Nanobody variants against a bacterial lyase

The target is a bacterial lyase, or possibly a single domain of one. The site comprises several β-strands, including the one at the N-terminus, and their adjoining loops, and it mixes hydrophobic and acidic side chains.

Target sequence: MAVYDPASDLWQEWKLPGPAPRAYAVYVDENDIVWLSDFGGNAVVRFDPSSEEFSVFGLPDNPGNVRQIHGRPGEVWLPESAADRLVVIR

Starting nanobody (VHH) sequence: QLQLVESGGGLVQAGGSLRLSCTASGRTDEMGWFRQGPGKEREFVARIDWSDGSTYYADSVKGRFTISRDNAKNTLYLQMNSLKSEDTAVYYCAAFRRFLTGRSLFIMSWGKGTRVTVSS

Computed backbone of the complex, before any changes:
Amino acid sequence: MAVYDPASDLWQEWKLPGPAPRAYAVYVDENDIVWLSDFGGNAVVRFDPSSEEFSVFGLPDNPGNVRQIHGRPGEVWLPESAADRLVVIR
Amino acid sequence: QLQLVESGGGLVQAGGSLRLSCTASGRTDEMGWFRQGPGKEREFVARIDWSDGSTYYADSVKGRFTISRDNAKNTLYLQMNSLKSEDTAVYYCAAFRRFLTGRSLFIMSWGKGTRVTVSS
């Protein structure tokens, strides 16, 4: 995963945390936080580009298989297609 | 999952033309091309806004390369004309998500790349 700044023509790349990440869905929230689903780790990954900080949230069901990520201010919605459940992070 | 599949690379003589394609499997705000020549860092080539079709090019390719899109096929194209030996590189497709507040663009992953070799 990478961030590209067109004004400076610079970019930076990061490796996802964990031993065998398999990123699937991506969502950029209202605070420019990146949320990804990781099928390899059965988790959702939160990445803050300003701090370069990763947080990993294990899904409540295994496998969860979050194929889409949606949101509104203050909430991130994680439909677990394999578990037929909807997870919310506040 | 956003997947990017590039094609159209090959060997071409200087002054020739090639057309690269990239099919995306998911939503995107912009798409574009980067390239990496032998012993060089990956550099920006061109990008296009997926909704309104606005384009931006690196100075080194302006007037020779044309980026375009086919929204119905979710496919990006790069028409490369008047090719030079310095255009020899692996060309990578990228799909961008815009940050709400920022000037930057997010790239979840790169395509595997398609090799372009321009012989003199």

All structures and effects on binding are computational judgments from a structure prediction model, not measurements. Numbering is sequential along each chain and follows no antibody scheme. Residues belong to the nanobody unless marked as the target's.

In the starting design, CDR3 pairs its backbone with target Ala2 and Tyr4, covers a valine-rich patch and hydrogen-bonds to target Asp32. Framework side chains rest against target Tyr4 and Trp11. Each design is built on, and compared with, the best one so far, called the incumbent.

1. R47F is predicted to be damaging. Arg47, at the edge of CDR2, lies against target Pro6, whereas the phenylalanine variant cannot be placed reliably. A rigid ring may fit here less easily than the flexible arginine chain. The starting design remains the incumbent.

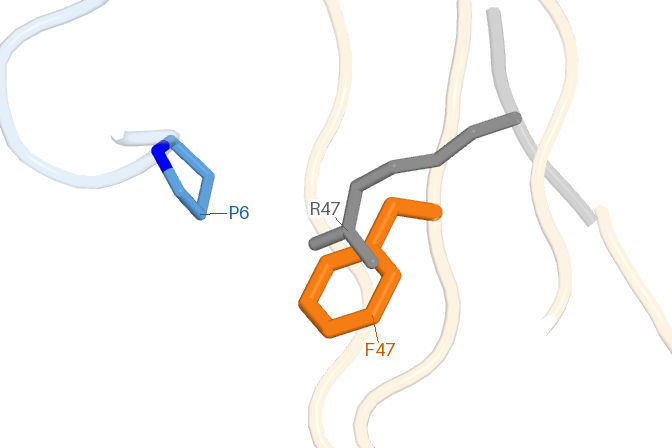
R47F beside target Pro6, with the old side chain in gray, the new one in orange and the target in blue. Each close-up shows one of several predicted models, with close polar atoms joined by dashes; only those that persist from model to model count as bonds in the text.

2. With L105F, the nanobody is expected to be a much weaker binder. Leu105 in CDR3 makes a main-chain hydrogen bond with target Tyr4 and touches target Pro6, and the mutant has no well-defined binding mode. Phenylalanine could form the same bond, so its bulk is the likelier problem. Leucine stays.

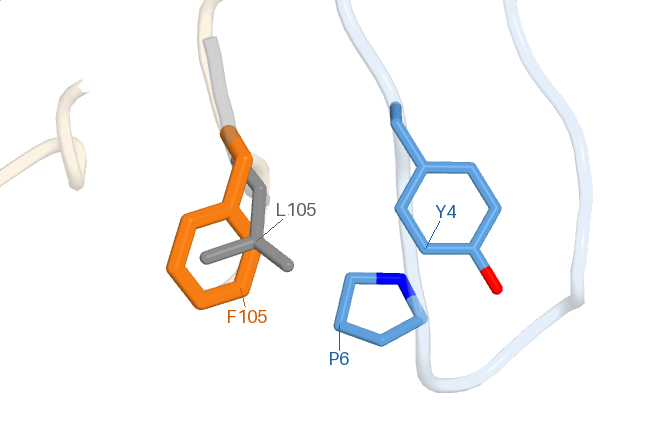
L105F with target Tyr4 and Pro6.

3. I107P leaves the design far less likely to bind, by the model. Ile107 sits against target Ala2 and pairs with it backbone to backbone. Proline lacks an amide hydrogen and fits poorly in paired strands, which may explain why no dependable complex emerges. The mutation is dropped.

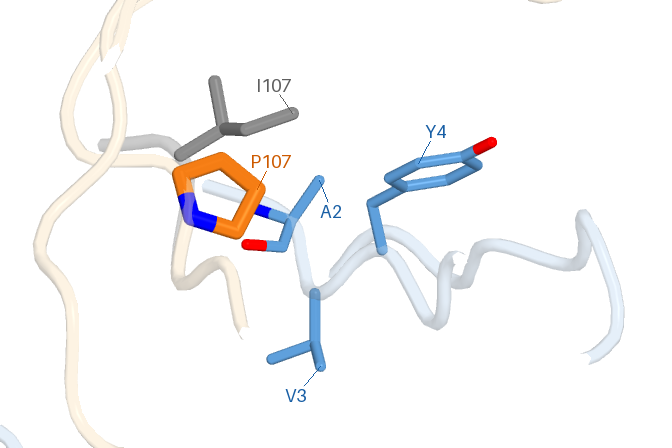
I107P laid onto the earlier design's pose, with target Ala2, Val3 and Tyr4.

4. The CDR3 mutation R97G is predicted to be severely damaging. Arg97 donates a hydrogen bond to the backbone of target Val26. Glycine removes that side chain and adds flexibility, and either change could underlie the uncertain placement of the nanobody in this background. Arg97 is retained.

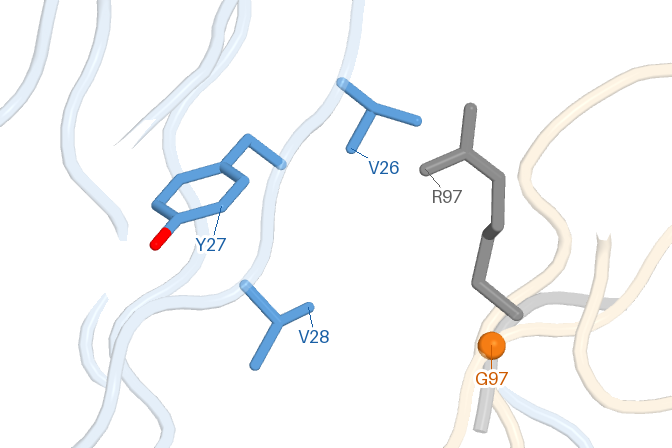
R97G with target Val26, Tyr27 and Val28.

5. A much weaker binder is expected from F99N. Phe99 nestles among target Val3, Val28, Asp32, Val34 and Pro49, a largely nonpolar group that suits an aromatic ring. Small, polar asparagine probably cannot fill this space, and the model finds no convincing arrangement for it. The incumbent stands.

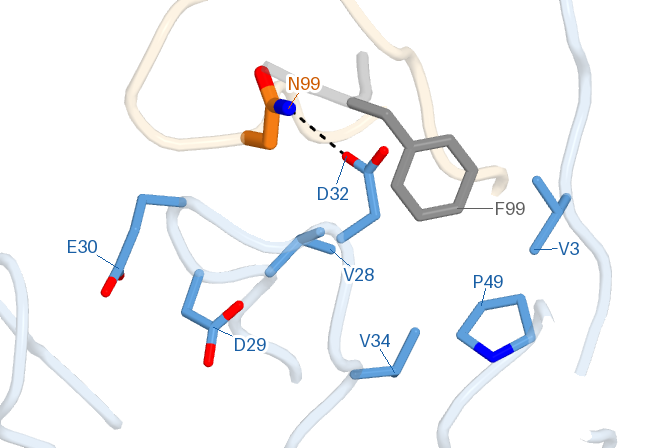
F99N amid target residues including Val3, Val28, Asp32, Val34 and Pro49.

6. F106L is predicted to be advantageous. Phe106 contacts target Met1, Val26 and Val34; leucine keeps these partners and adds target Val3, suggesting that its branched chain settles well among the valines. Elsewhere, Phe34 and Phe96 pack against target Trp11 in place of Arg42, Leu100 moves from target Glu30 to target Pro49, and Phe44 leaves target Tyr4. This design becomes the incumbent.

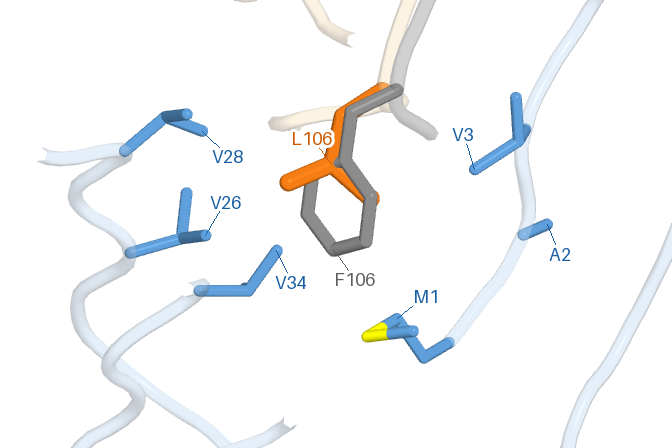
F106L with target Met1, Ala2, Val3, Val26, Val28 and Val34.

7. Combining L100P and L106Y makes the nanobody far less likely to bind, by the model. Leu100 bonds through its backbone to target Asp32 and touches target Pro49, while Leu106 occupies the valine patch. The double mutant has no trustworthy placement. Proline may strain the loop, or the tyrosine hydroxyl may be costly to bury; the effects cannot be separated. Neither mutation is kept.

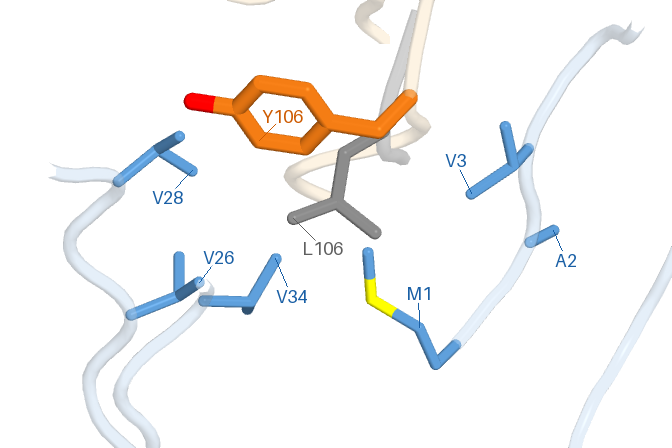
L106Y with target residues including Met1, Val3, Val26 and Val34.

8. R103P is predicted to be tolerated, with no clear gain. Arginine and proline alike only graze target Asp5 and Pro6, so this side chain appears to matter little. Packing is redistributed elsewhere: Arg42 and Phe44 regain target Trp11 and Tyr4, respectively, while Leu100 loses target Pro49. The incumbent keeps Arg103.

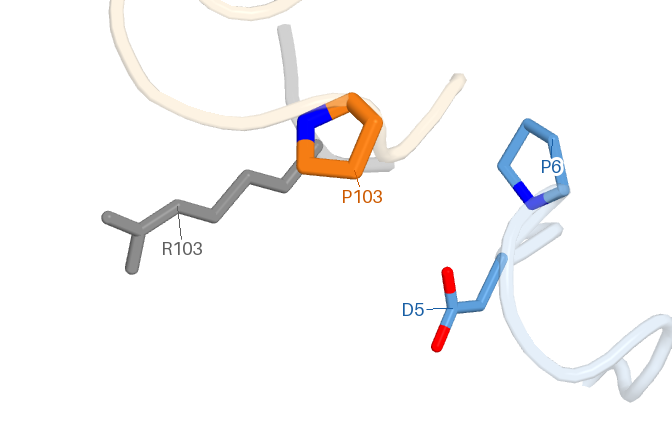
R103P near target Asp5 and Pro6.

9. The L100S design is about as likely to bind as the incumbent, by the model. Serine gives up the contact with target Pro49 but preserves the backbone hydrogen bond to target Asp32, and some framework contacts are exchanged. A large hydrophobic side chain thus seems dispensable here. The mutation is not carried forward.

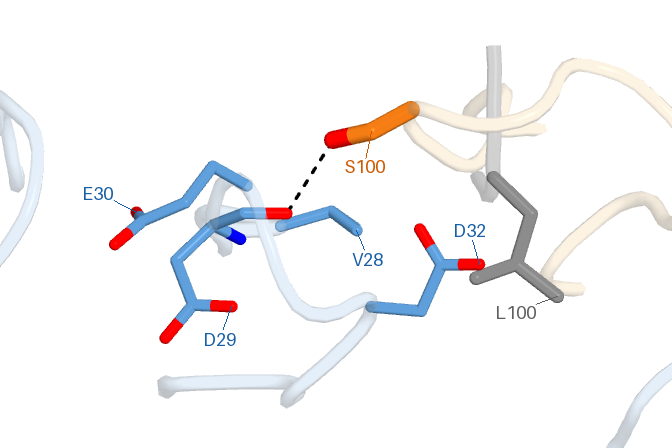
L100S with target Val28, Asp29, Glu30 and Asp32, the old binder laid onto the new pose.

10. Together, R97I and L106V are predicted to be tolerated, without benefit. Ile97 rests on target Val28, which arginine only brushes in the incumbent. The nanobody shifts, and Val106 leaves the valine patch to pair with the backbone of target Ala2 and touch target Ala2, Tyr4 and Trp11. Arg42 gains a salt bridge to target Glu13, while Arg47 loses target Pro6. Gains and losses may cancel, and the incumbent is unchanged.

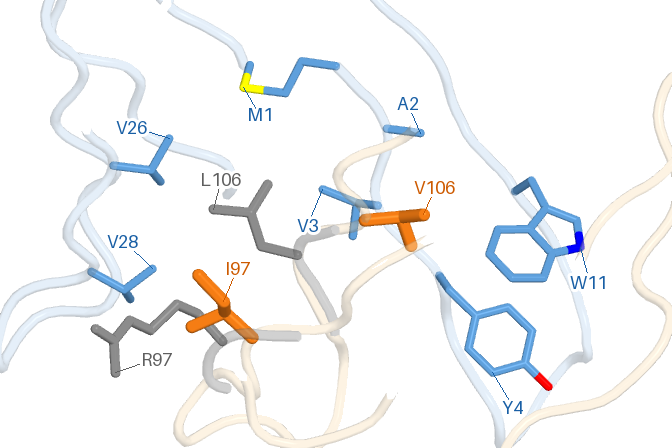
R97I and L106V with target residues including Ala2, Tyr4, Trp11 and Val28.

11. With G102R, the design is expected to be a stronger binder. Gly102 has no consistent target contact in the incumbent. Arg102 lies against target Asp32 and Pro49 and makes a backbone hydrogen bond to that aspartate. Its positive charge may suit the acidic surroundings, although no salt bridge is seen. Arg42 and Phe44 also return to target Trp11 and Tyr4, as Phe34 and Phe96 release that tryptophan. The new incumbent carries F106L and G102R.

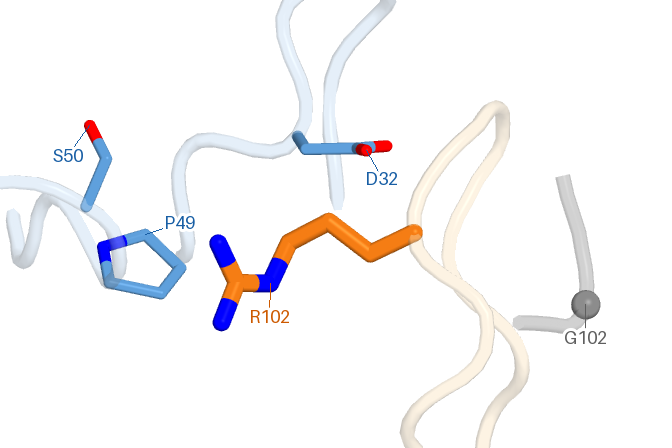
G102R with target Asp32, Pro49 and Ser50, the old binder laid onto the new pose.

12. L100D gives what is expected to be a weaker binder. The backbone hydrogen bond to target Asp32 survives, but the packing of Leu100 against target Glu30 is lost. Since serine is tolerated in design 9, the likelier cause is a negative charge placed beside these two carboxylates. Leu100 remains.

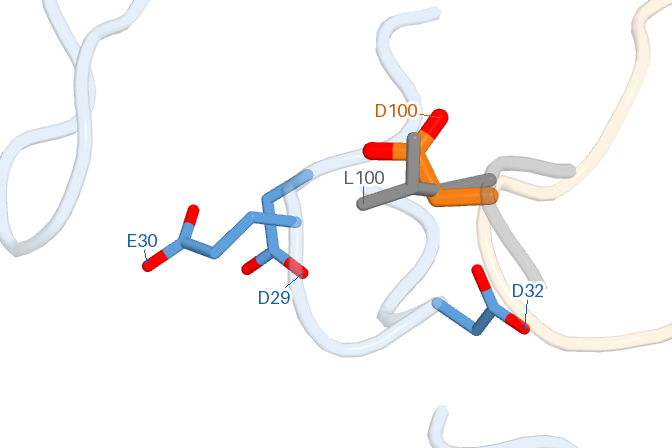
L100D beside target Asp29, Glu30 and Asp32.

13. The pair L100P and S104D is predicted to be advantageous. Pro100 keeps the contact with target Glu30 and packs against target Asp32 in place of the backbone hydrogen bond. Asp104 touches target Asp5, as serine does, and also reaches target Val3. Ile107 gains that valine too, while Leu106 loses target Met1. Proline may stiffen the loop in a useful shape, but neither mutation can be credited alone. Both join the incumbent.

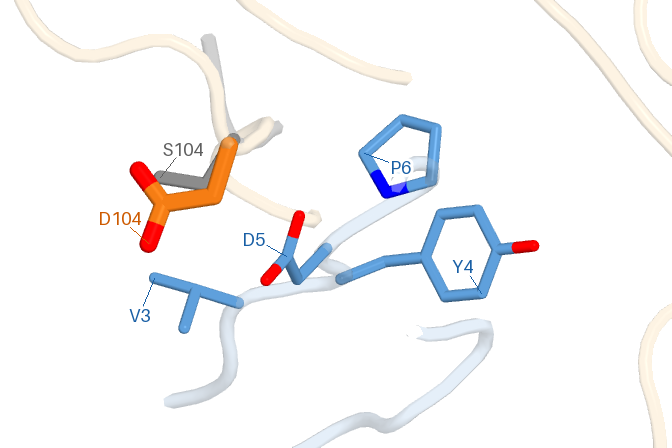
S104D with target Val3, Tyr4, Asp5 and Pro6.

14. F99N, made in this incumbent, leaves the nanobody far less likely to bind, by the model. Phe99 still lies among target Val3, Val28, Asp32, Val34 and Pro49, and with asparagine the complex is again poorly defined. The accumulated mutations apparently cannot make up for the lost hydrophobic packing, and Phe99 is kept.

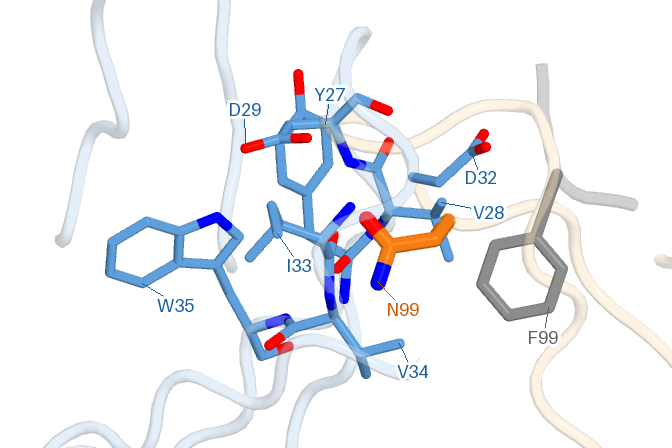
F99N laid onto the earlier design's pose, with target residues including Val28, Asp32 and Val34.

15. R97G, in the current background, is predicted to be tolerated. Arg97 now leans on target Val28, without its original hydrogen bond to target Val26. Glycine makes no lasting contact, but Met108 picks up target Val26. The contrast with design 4 suggests that the altered loop no longer depends on this arginine. With no clear gain, the incumbent stands.

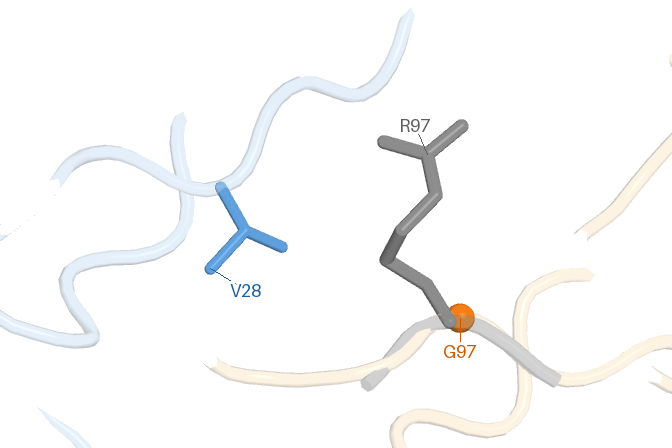
R97G next to target Val28.

16. The reversion L106F is expected to give a binder of similar strength. Leu106 now packs only against target Val34; phenylalanine adds target Met1 and Val26, while Ile107 loses target Val3. The wider contact brings no net benefit, and the advantage of leucine in design 6 seems to depend on the surrounding loop. Leu106 is retained.

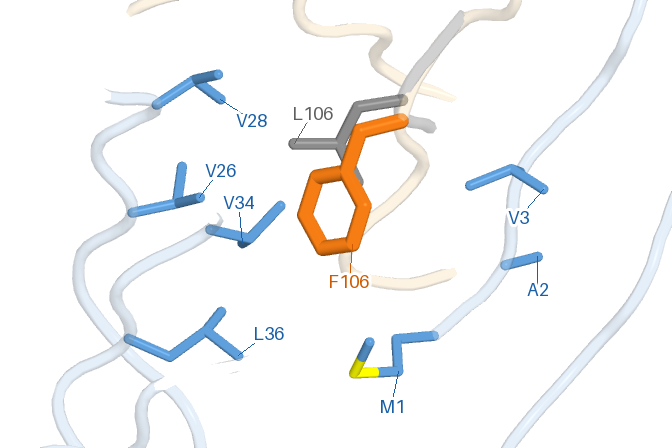
L106F with target residues including Met1, Val3, Val26 and Val34.

17. F96K with L106Y is predicted to be highly damaging. In the incumbent, Phe96 at the base of CDR3 meets target Tyr4, and Leu106 meets target Val34. Both mutations bring polar groups to hydrophobic contacts, and the variant cannot be positioned with confidence. Tyr106 is shared with design 7, which casts suspicion on it, but it is not tested alone. Both mutations are discarded.

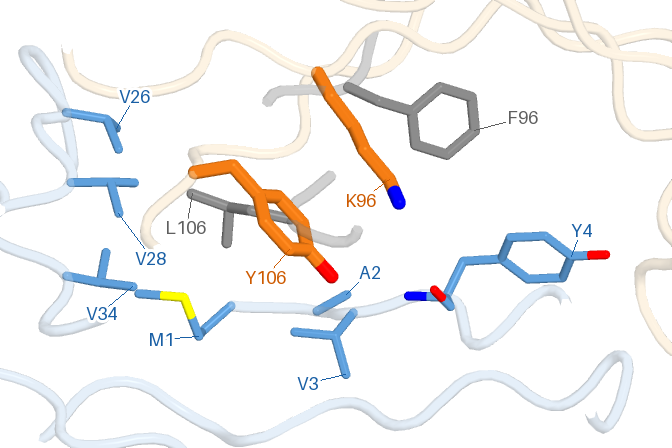
F96K and L106Y laid onto the earlier design's pose, with target residues including Tyr4, Val26 and Val34.

18. The F99L design is expected to be a much weaker binder. Leucine holds on to target Val28 and Asp32 but loses target Val3, Val34 and Pro49, implying that hydrophobicity without the reach of the ring is insufficient. Ile107 also loses target Val3, and Asp104 no longer packs against target Asp5, though their like charges lie close. Phenylalanine stays.

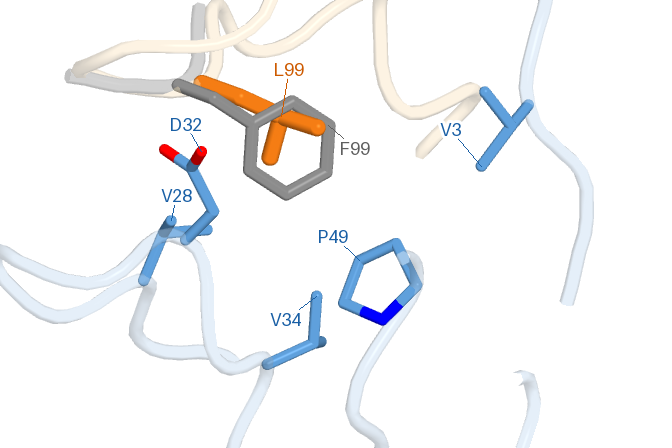
F99L with target Val3, Val28, Asp32, Val34 and Pro49.

19. By the model, T101P makes the nanobody far less likely to bind. Thr101 hydrogen-bonds to target Asp32 through both its backbone and its side chain. Proline offers neither an amide hydrogen nor a hydroxyl, which plausibly accounts for the absence of a reliable complex. The mutation is rejected.

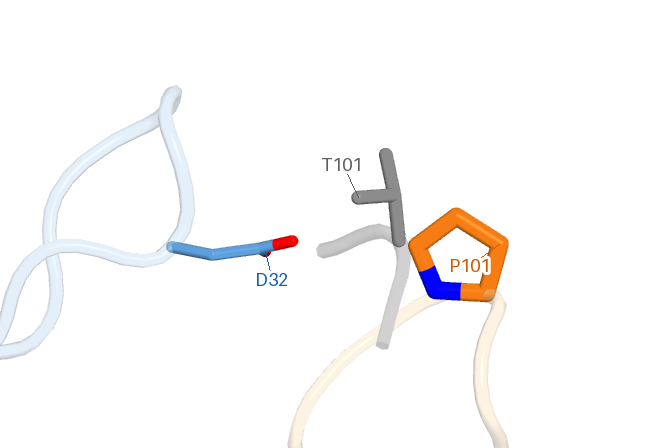
T101P laid onto the earlier design's pose, with target Asp32.

The best design overall is design 13, which carries L100P, G102R, S104D and F106L. It is expected to be a much stronger binder than the starting nanobody, although its interface is predicted with only moderate confidence.

Final sequence: QLQLVESGGGLVQAGGSLRLSCTASGRTDEMGWFRQGPGKEREFVARIDWSDGSTYYADSVKGRFTISRDNAKNTLYLQMNSLKSEDTAVYYCAAFRRFPTRRDLLIMSWGKGTRVTVSS

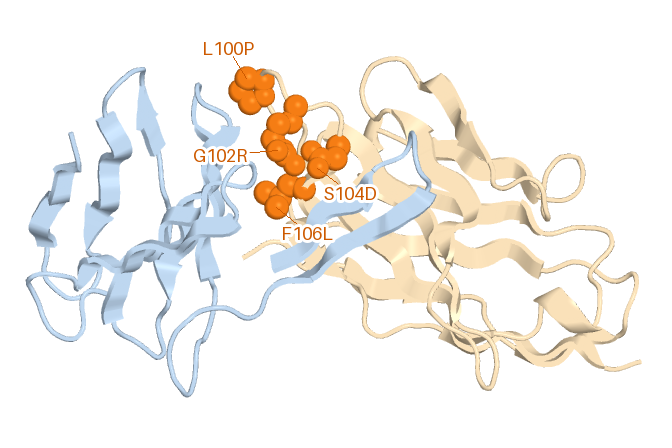
The whole final complex, with the target in pale blue, the nanobody in pale orange and the side chains that differ from the start as orange spheres.

For this target, the predictions favor a CDR3 that combines hydrophobic packing with hydrogen bonding. Position 99 calls for phenylalanine to span target Val3, Val28, Val34 and Pro49. Target Asp32 is best engaged by threonine at 101, supported by arginine at 102. Leu105 and Ile107 supply aliphatic side chains and a backbone that pairs with the target's N-terminal strand. Around this core, Phe34, Phe44 and Phe96 cover target Tyr4, and Arg47 rests on target Pro6. Position 106 suits a nonpolar residue such as leucine or phenylalanine, and Pro100 and Asp104 are favored as a pair. Position 103 appears permissive, whereas Arg97 is dispensable only in some backgrounds.

The predictions disfavor a smaller or polar residue at 99, proline at 101 or 107, phenylalanine at 47 or 105, and a negative charge at 100 beside target Glu30 and Asp32. Tyrosine at 106 and lysine at 96 also warrant caution, although the evidence against them comes only from double mutants.